The target was the flagellar protein FliT from Psychromonas.

Target sequence: MRDNALQQSYIKQVKLLTGGLQRATEHEDLDQISKYEAVIEKLLTDLAGKEIPPALRLALSKLKVQHEQTSEIITEKLNDVKSALVNLNKSKKRMGAYSQSSITNIIVKA

Starting nanobody (VHH), with both chains numbered sequentially: QVQLVESGGGLVQPGRSLRLSCAASGYDFSNYRMAWYRQAPGKQRELVASIIGESYIKYADSVKGRFTISRDNGKNTVYLQMNSLKPEDTAVYYCNVRRHNYWGQGTQVTVSS

All structures and binding outcomes here were computed, and none was checked by experiment.

## Design 1

Tyr32→His and Arg33→His changed neighbors in the binder's CDR1. Tyr32 had rested against the target's Glu72, while Arg33 had a backbone hydrogen bond with Glu72 and a salt bridge with Glu76. When introduced together, the mutations impaired predicted binding. The variant could not be placed reliably on FliT, perhaps because mostly neutral histidine could not replace the salt bridge in this setting.

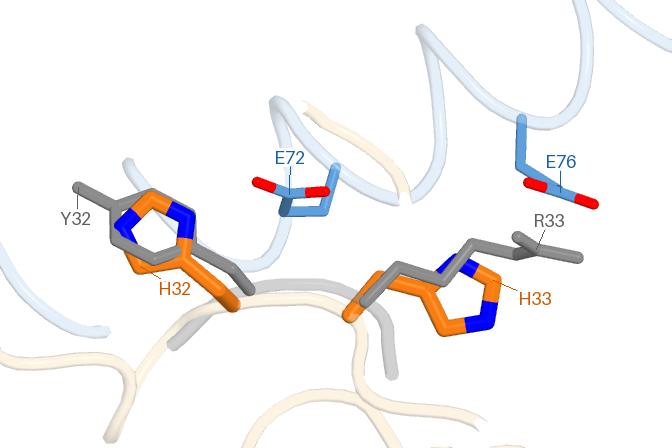
Tyr32→His and Arg33→His beside Glu72 and Glu76, with old side chains gray, new ones orange and target residues blue. In every panel, a dashed line is a polar contact in that particular model; the text follows the consensus of the predictions, so the two can differ.

## Design 2

Ile52→Pro and Tyr56→Phe were in CDR2. Ile52 had touched the target's Gln69, Glu72 and Ile73, and Tyr56 its Thr25, Glu26 and Ile73. Under these mutations, predicted affinity moved downward, and no dependable binding mode emerged. Proline's backbone constraint or the missing tyrosine hydroxyl could have been responsible.

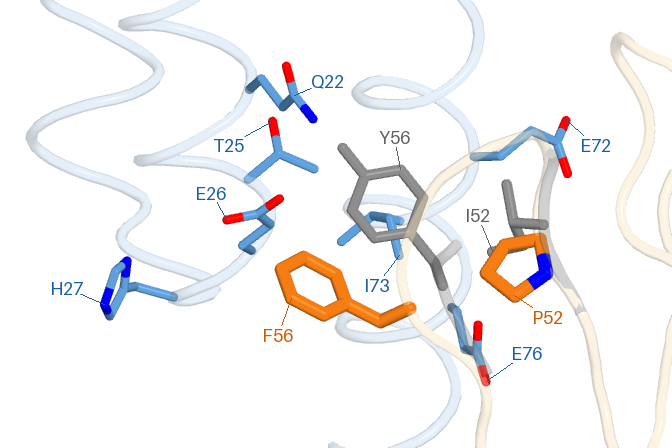
Ile52→Pro and Tyr56→Phe, overlaid on the earlier pose, near the target's Thr25, Glu26, Glu72 and Ile73.

## Design 3

Tyr56→Arg replaced the same ring, and Lys58→Asn removed the binder's salt bridges to the target's Glu76 and Asp80. For this variant, the modelled interface bound worse, and its geometry was uncertain. Arginine might seem suited to an acidic surface, but probably could not substitute for both an aromatic ring and the lysine's ion pairs.

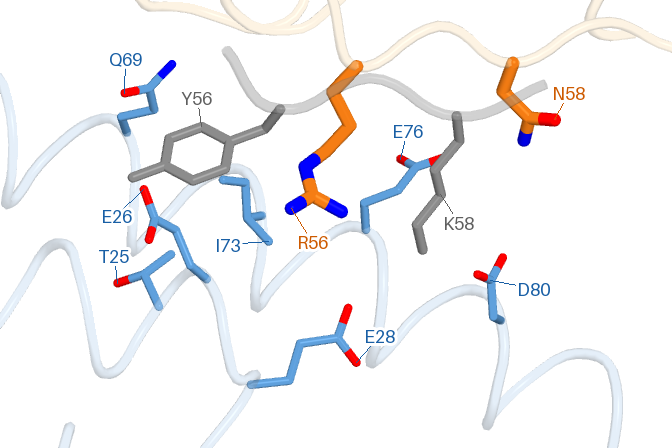
Tyr56→Arg and Lys58→Asn near the target's Thr25, Glu26, Ile73, Glu76 and Asp80.

## Design 4

Arg33→His alone replaced the binder residue that bonded to the target's Glu72 and Glu76. In the starting nanobody, it impaired predicted binding and left no trustworthy placement. At this stage, the interface apparently depended on arginine's reach or charge.

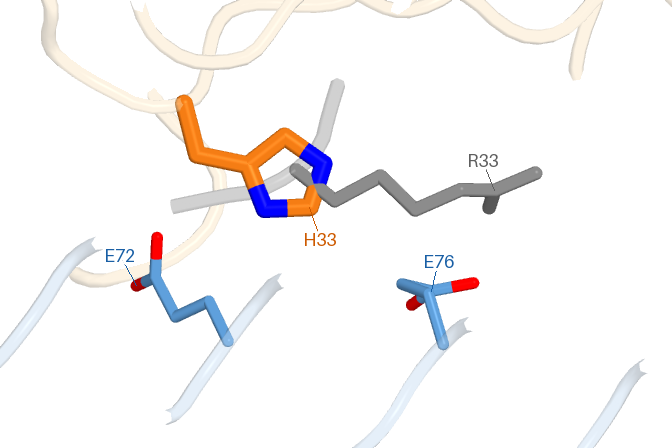
Arg33→His beside the target's Glu72 and Glu76.

## Design 5

Tyr32→Lys replaced the ring lying against the target's Glu72, and His100→Tyr changed a CDR3 residue with no consistent target contact. Under this pair, predicted affinity moved upward, making it the best design so far.

Lys32 still touched Glu72, while Tyr100 made no lasting contact. The binder's Arg33 settled against Glu76, but Lys58 let go of that glutamate and Asn31 lost its packing with Gln69. Extra positive charge near an acidic helix plausibly helped, though neither mutation was tested alone.

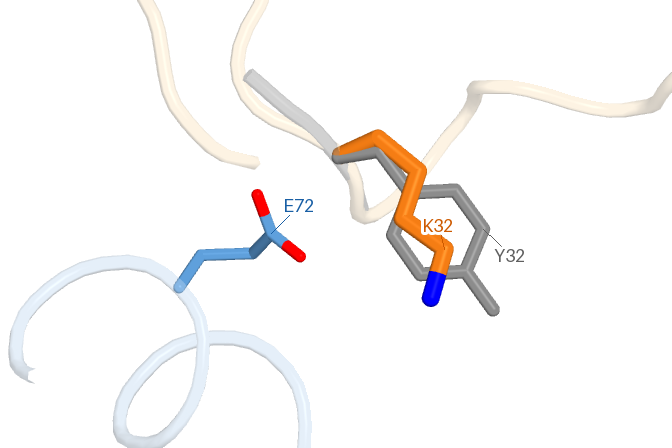
Tyr32→Lys beside the target's Glu72.

## Design 6

Tyr56→Phe was combined with Arg99→Asn in CDR3. Tyr56 by then touched the target's Thr25, Glu26, Gln69 and Ile73 and hydrogen-bonded to Gln66, while Arg99 formed a salt bridge with Glu72. The variant was predicted to bind worse than design 5 and had no well-defined position. Phenylalanine lacks a hydrogen-bonding hydroxyl, a possible cause that could not be separated from the arginine change.

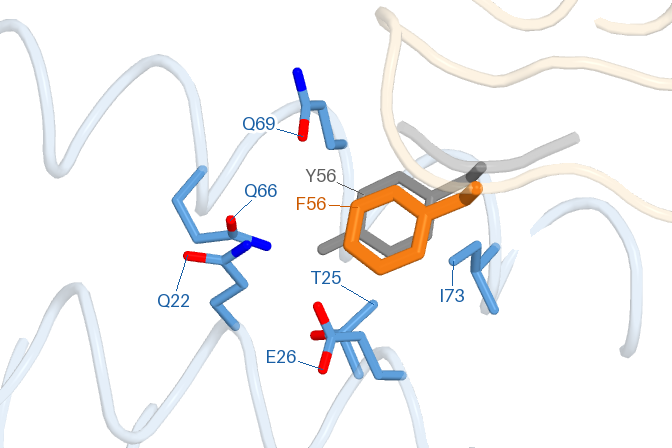
Tyr56→Phe near the target's Thr25, Glu26, Gln66, Gln69 and Ile73.

## Design 7

Ile52→Leu reshaped the side chain touching the target's Gln69, Glu72 and Ile73. When introduced into design 5, it improved predicted binding and was carried forward.

Leu52 kept Glu72 and Ile73, and the binder's Arg99 reached Thr75. However, the Asn31–Gln69 hydrogen bond, Arg33's backbone bond and a salt bridge from Lys58 to the target's Glu28 disappeared. The contacts did not explain the gain, though leucine's branching may have fitted better against Ile73.

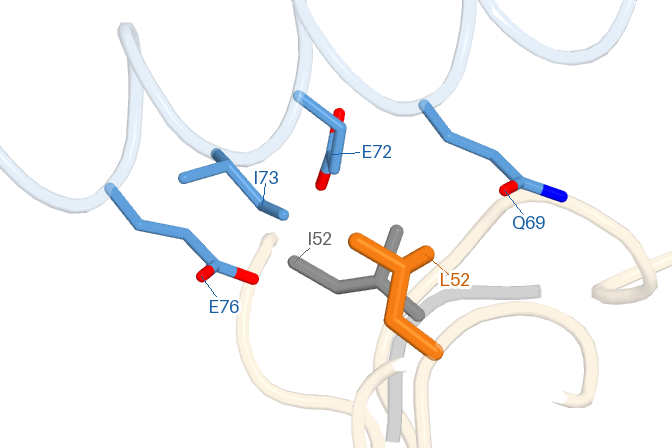
Ile52→Leu near the target's Gln69, Glu72 and Ile73.

## Design 8

Leu52→Phe enlarged the residue against the target's Glu72 and Ile73, and Ser55→Asp replaced one that only grazed its Gln22. Under these mutations, predicted affinity fell sharply from design 7, with no reliable docking arrangement. The ring may have been too bulky, or the aspartate repelled by the acidic surface.

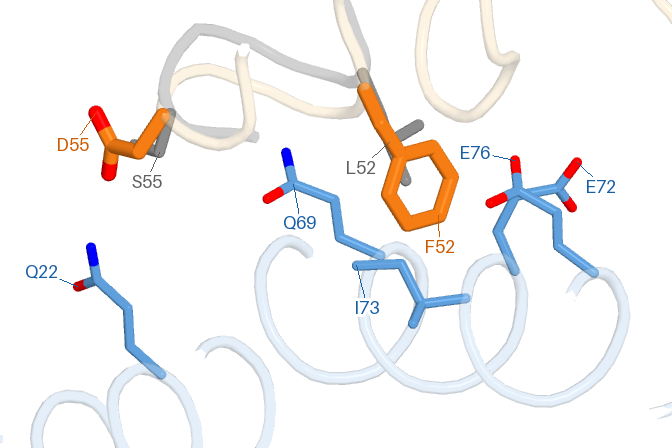
Leu52→Phe and Ser55→Asp, overlaid on the earlier pose, near the target's Gln22, Glu72 and Ile73.

## Design 9

Lys32→Glu reversed a charge that by then paired with the target's Glu72. Arg98→Lys shortened a CDR3 residue that formed salt bridges with Glu76 and Asp80. For this variant, the modelled interface bound far worse and could not be positioned with confidence. Glutamate facing glutamate was a likely cause, although losing arginine's broad charged group may have contributed.

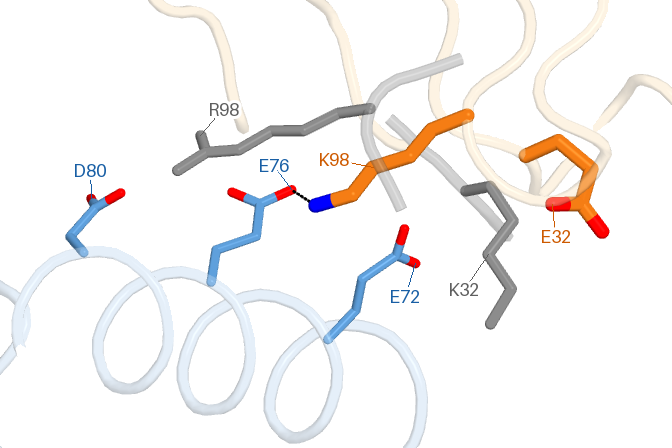
Lys32→Glu and Arg98→Lys near the target's Glu72, Glu76 and Asp80.

## Design 10

Ser55→His was paired with Arg99→Asn. Ser55 had hardly reached the target's Gln22, while Arg99 had touched Thr75 and formed a salt bridge with Glu72. When introduced into design 7, the pair improved predicted binding and gave the best design so far.

His55 lay against Gln22 and hydrogen-bonded to it. Asn99 bonded to Glu72, including its backbone, and to Asn79, while touching Thr75 and Glu76. The binder's Asn31 also regained its bond to Gln69. Close polar contacts apparently outweighed the lost salt bridge, which cast suspicion on Tyr56→Phe in design 6.

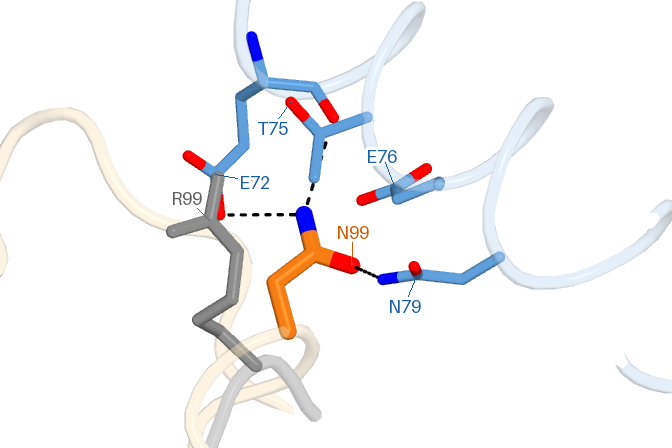
Arg99→Asn near the target's Glu72, Thr75, Glu76 and Asn79.

## Design 11

Asn31→Tyr replaced a CDR1 residue hydrogen-bonded to the target's Glu68 and Gln69. Under this mutation, predicted affinity dropped below that of design 10. Tyr31 leaned on Val65 and Glu68 but made neither bond. Although the binder's Arg33 recovered its backbone bond with Glu72, the site seemed to prefer a compact amide over added bulk.

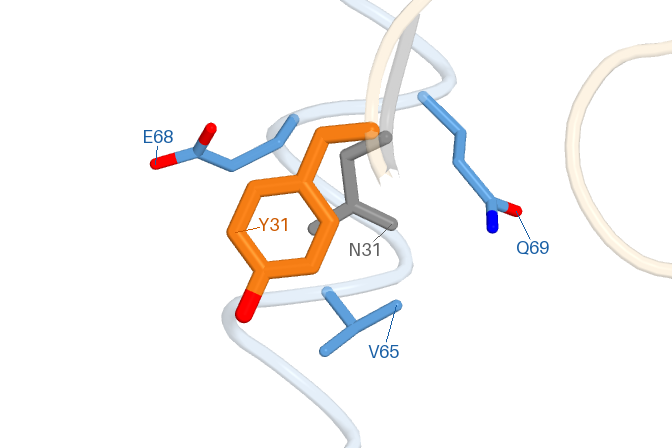
Asn31→Tyr near the target's Val65, Glu68 and Gln69.

## Design 12

Tyr56→His shrank a ring that touched the target's Thr25, Glu26, Gln69 and Ile73 and hydrogen-bonded to Gln66 and the Gln22 backbone. For this variant, the modelled interface bound worse. His56 retained Thr25, Glu26 and Ile73 but made neither hydrogen bond, and neighboring His55 lost its bond to Gln22. Histidine was probably too short to stand in for tyrosine.

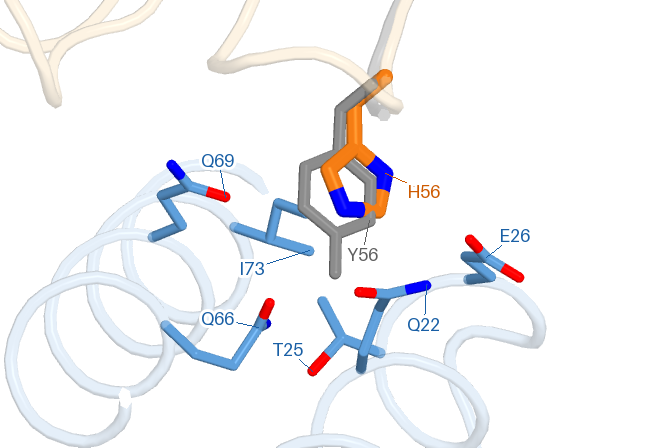
Tyr56→His near the target's Gln22, Thr25, Glu26, Gln66, Gln69 and Ile73.

## Design 13

Arg33→His was combined with Gly53→Asn in CDR2. Arg33 had lain against the target's Glu76 in a salt bridge, and Gly53 had only brushed Gln69. When introduced into design 10, the mutations improved predicted binding, and both were kept.

His33 touched Ile73 and hydrogen-bonded to Glu76, while Asn53 nestled against Gln69 and bonded to it. The binder's Asn31 and Lys32 gained packing with Gln69 and Glu72, respectively, and Leu52 left Glu72. Tyr56 gave up Glu26 and the Gln22 backbone for a hydrogen bond to Glu28.

Arg33→His had hurt the prediction in design 4, so its effect seemed to depend on context. Asn53 or the earlier changes may have made the salt bridge dispensable.

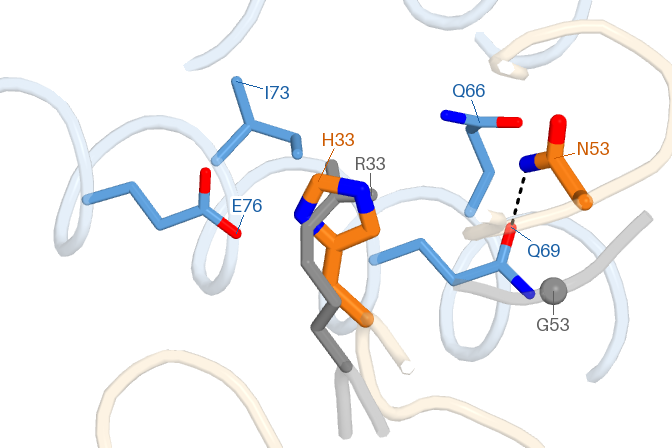
Arg33→His and Gly53→Asn near the target's Gln69, Ile73 and Glu76.

## Design 14

Ser30→Tyr changed a CDR1 residue that skimmed the target's Gln69, and Asn53→Val replaced one hydrogen-bonded to it. Under this pair, predicted affinity fell far below that of design 13.

Tyr30 scarcely reached Val65, and Val53 touched Gln69 without bonding. The binder's Tyr56 regained Glu26, but Asn31 and Tyr100 lost packing with Gln69 and Glu72, respectively. Removing a polar partner for Gln69 was a plausible cause.

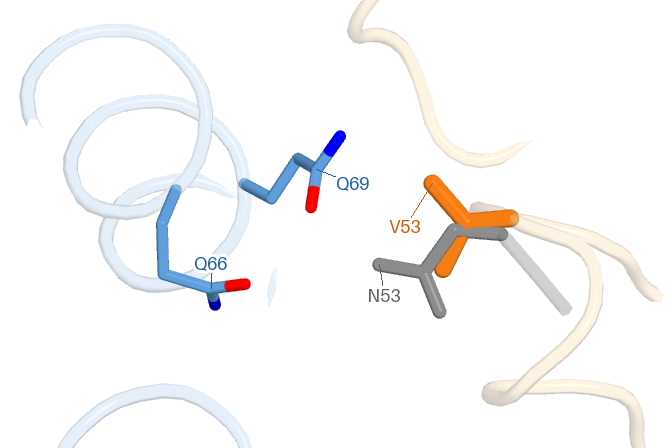
Asn53→Val near the target's Gln66 and Gln69.

## Design 15

Asn53→Phe replaced that same partner of the target's Gln69. Tyr100→Trp enlarged a residue that had come to touch and hydrogen-bond to Glu72. The variant was predicted to bind far worse, and no convincing complex emerged. Either larger ring could have crowded the helix while disrupting a hydrogen bond.

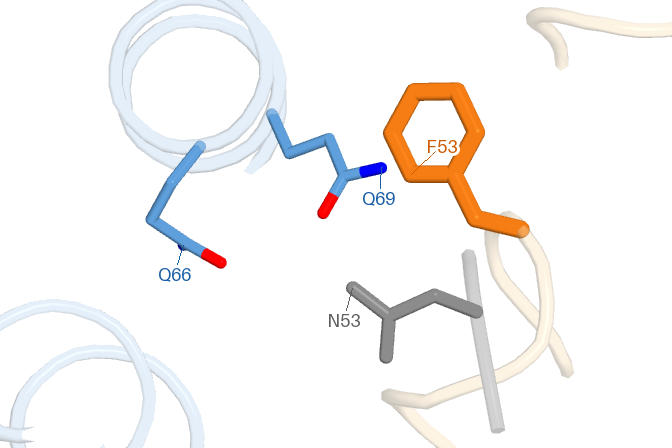
Asn53→Phe near the target's Gln66 and Gln69.

## Design 16

Leu52→Ile restored the original residue where leucine touched the target's Gln69 and Ile73. When introduced into design 13, it impaired predicted binding. Ile52 touched the same residues, so the contacts offered no explanation, but the result agreed with design 7 in suggesting a preference for leucine's shape.

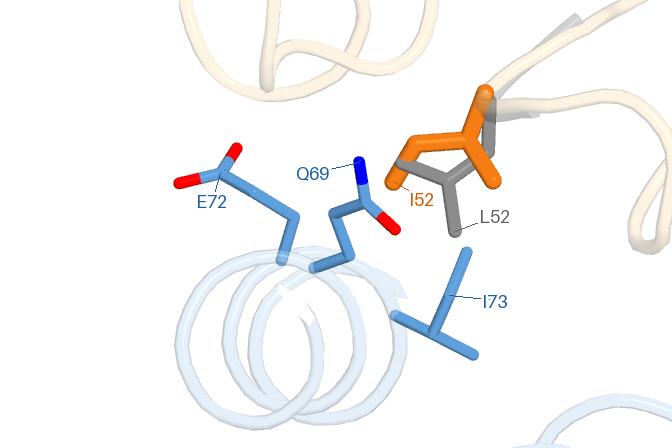
Leu52→Ile near the target's Gln69, Glu72 and Ile73.

## Design 17

Asn31→Gly removed the side chain bonded to the target's Glu68 and Gln69. Tyr56→Ser removed the ring that touched Thr25, Glu28 and Ile73 and bonded to Glu28. Under these mutations, predicted affinity moved steeply downward.

Gly31 only grazed Gln69 and Glu72, as Ser56 did Thr25 and Glu26. The binder's His33 and Tyr100 also lost packing with Ile73 and Glu72, respectively. Both replacements were probably too small to reach their partners.

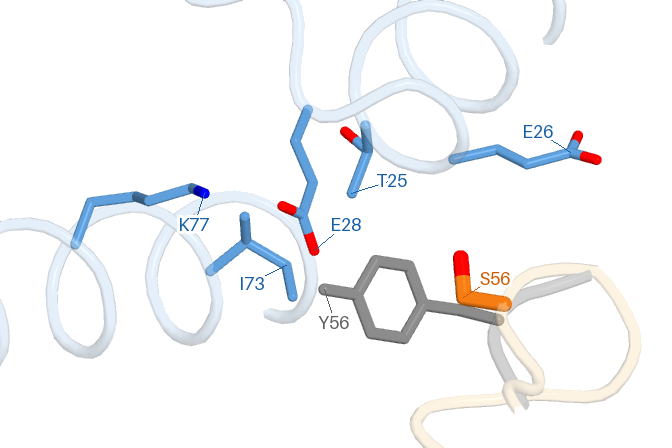
Tyr56→Ser near the target's Thr25, Glu26, Glu28 and Ile73.

## Design 18

Asn31→Asp and Tyr56→Leu changed the same binder residues, the hydrogen-bond partners of the target's Glu68, Gln69 and Glu28. For this variant, the modelled interface bound far worse.

Asp31 put a negative charge beside Glu68. Leu56 touched Glu26 and Ile73 but made no hydrogen bond, while the binder's His55 gained contact with Glu26. Repulsion and lost polar contacts probably both mattered.

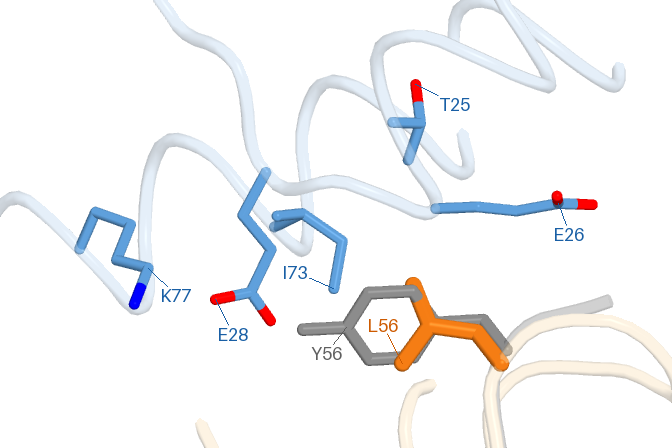
Tyr56→Leu near the target's Thr25, Glu26, Glu28 and Ile73.

## Design 19

Leu52→Tyr and Asn53→Tyr put rings where leucine had touched the target's Gln69 and Ile73 and asparagine had bonded to Gln69. When introduced together, they greatly impaired predicted binding, leaving the binder's placement unresolved. There was probably too little room against the helix for both.

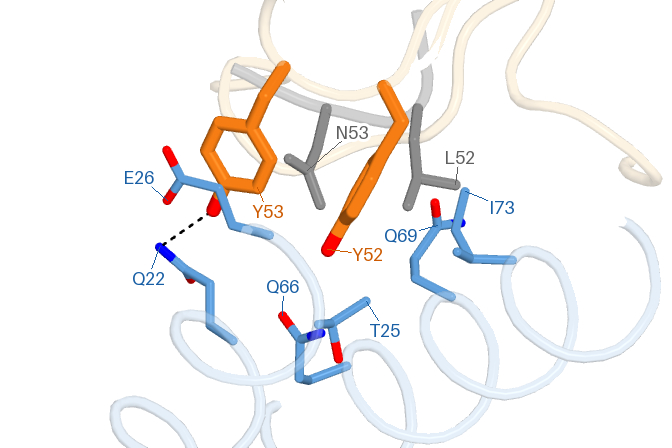
Leu52→Tyr and Asn53→Tyr near the target's Gln66, Gln69 and Ile73.

## What the predictions favored

Design 13 was the best overall, carrying Tyr32→Lys, Arg33→His, Ile52→Leu, Gly53→Asn, Ser55→His, Arg99→Asn and His100→Tyr. It was predicted to bind far better than the start, although its modelled interface earned only moderate confidence.

Final sequence: QVQLVESGGGLVQPGRSLRLSCAASGYDFSNKHMAWYRQAPGKQRELVASILNEHYIKYADSVKGRFTISRDNGKNTVYLQMNSLKPEDTAVYYCNVRNYNYWGQGTQVTVSS

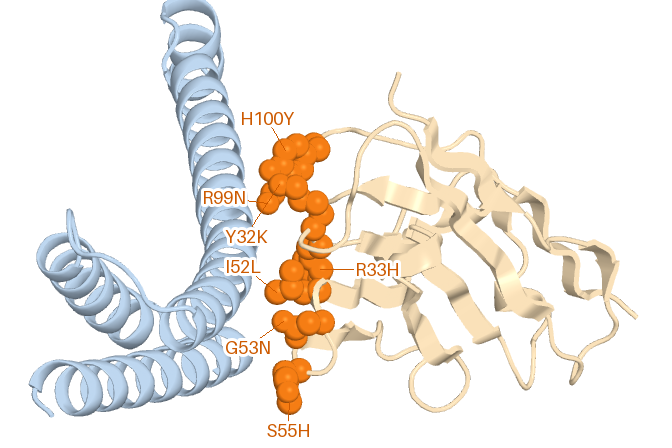
The final complex, with FliT pale blue, the binder pale orange and side chains that differ from the start as orange spheres.

The site was largely helical and acidic, and the predictions favored hydrogen-bond donors and positive charges along it. The binder's Asn31 and Asn53 supplied compact amides for the target's Gln69, with Asn31 also serving Glu68. Lys32, Asn99 and Tyr100 surrounded the target's Glu72, and Asn99 extended to Thr75 and Asn79. His33 and Arg98 held the target's Glu76, though histidine at 33 was favored only alongside other changes.

The target's Ile73 offered a hydrophobic foothold, best met by leucine at binder position 52 and a full tyrosine at 56. That tyrosine also reached the target's Thr25 and Glu28, while His55 bonded to Gln22 and Lys58 paired with Glu28.

The predictions argued against acidic residues at binder positions 31, 32 and 55, aromatic rings at 31, 52 and 53, and every tested replacement of Tyr56. Much of that evidence came from paired mutations. Single changes most directly supported keeping a small amide at 31, leucine at 52 and tyrosine at 56.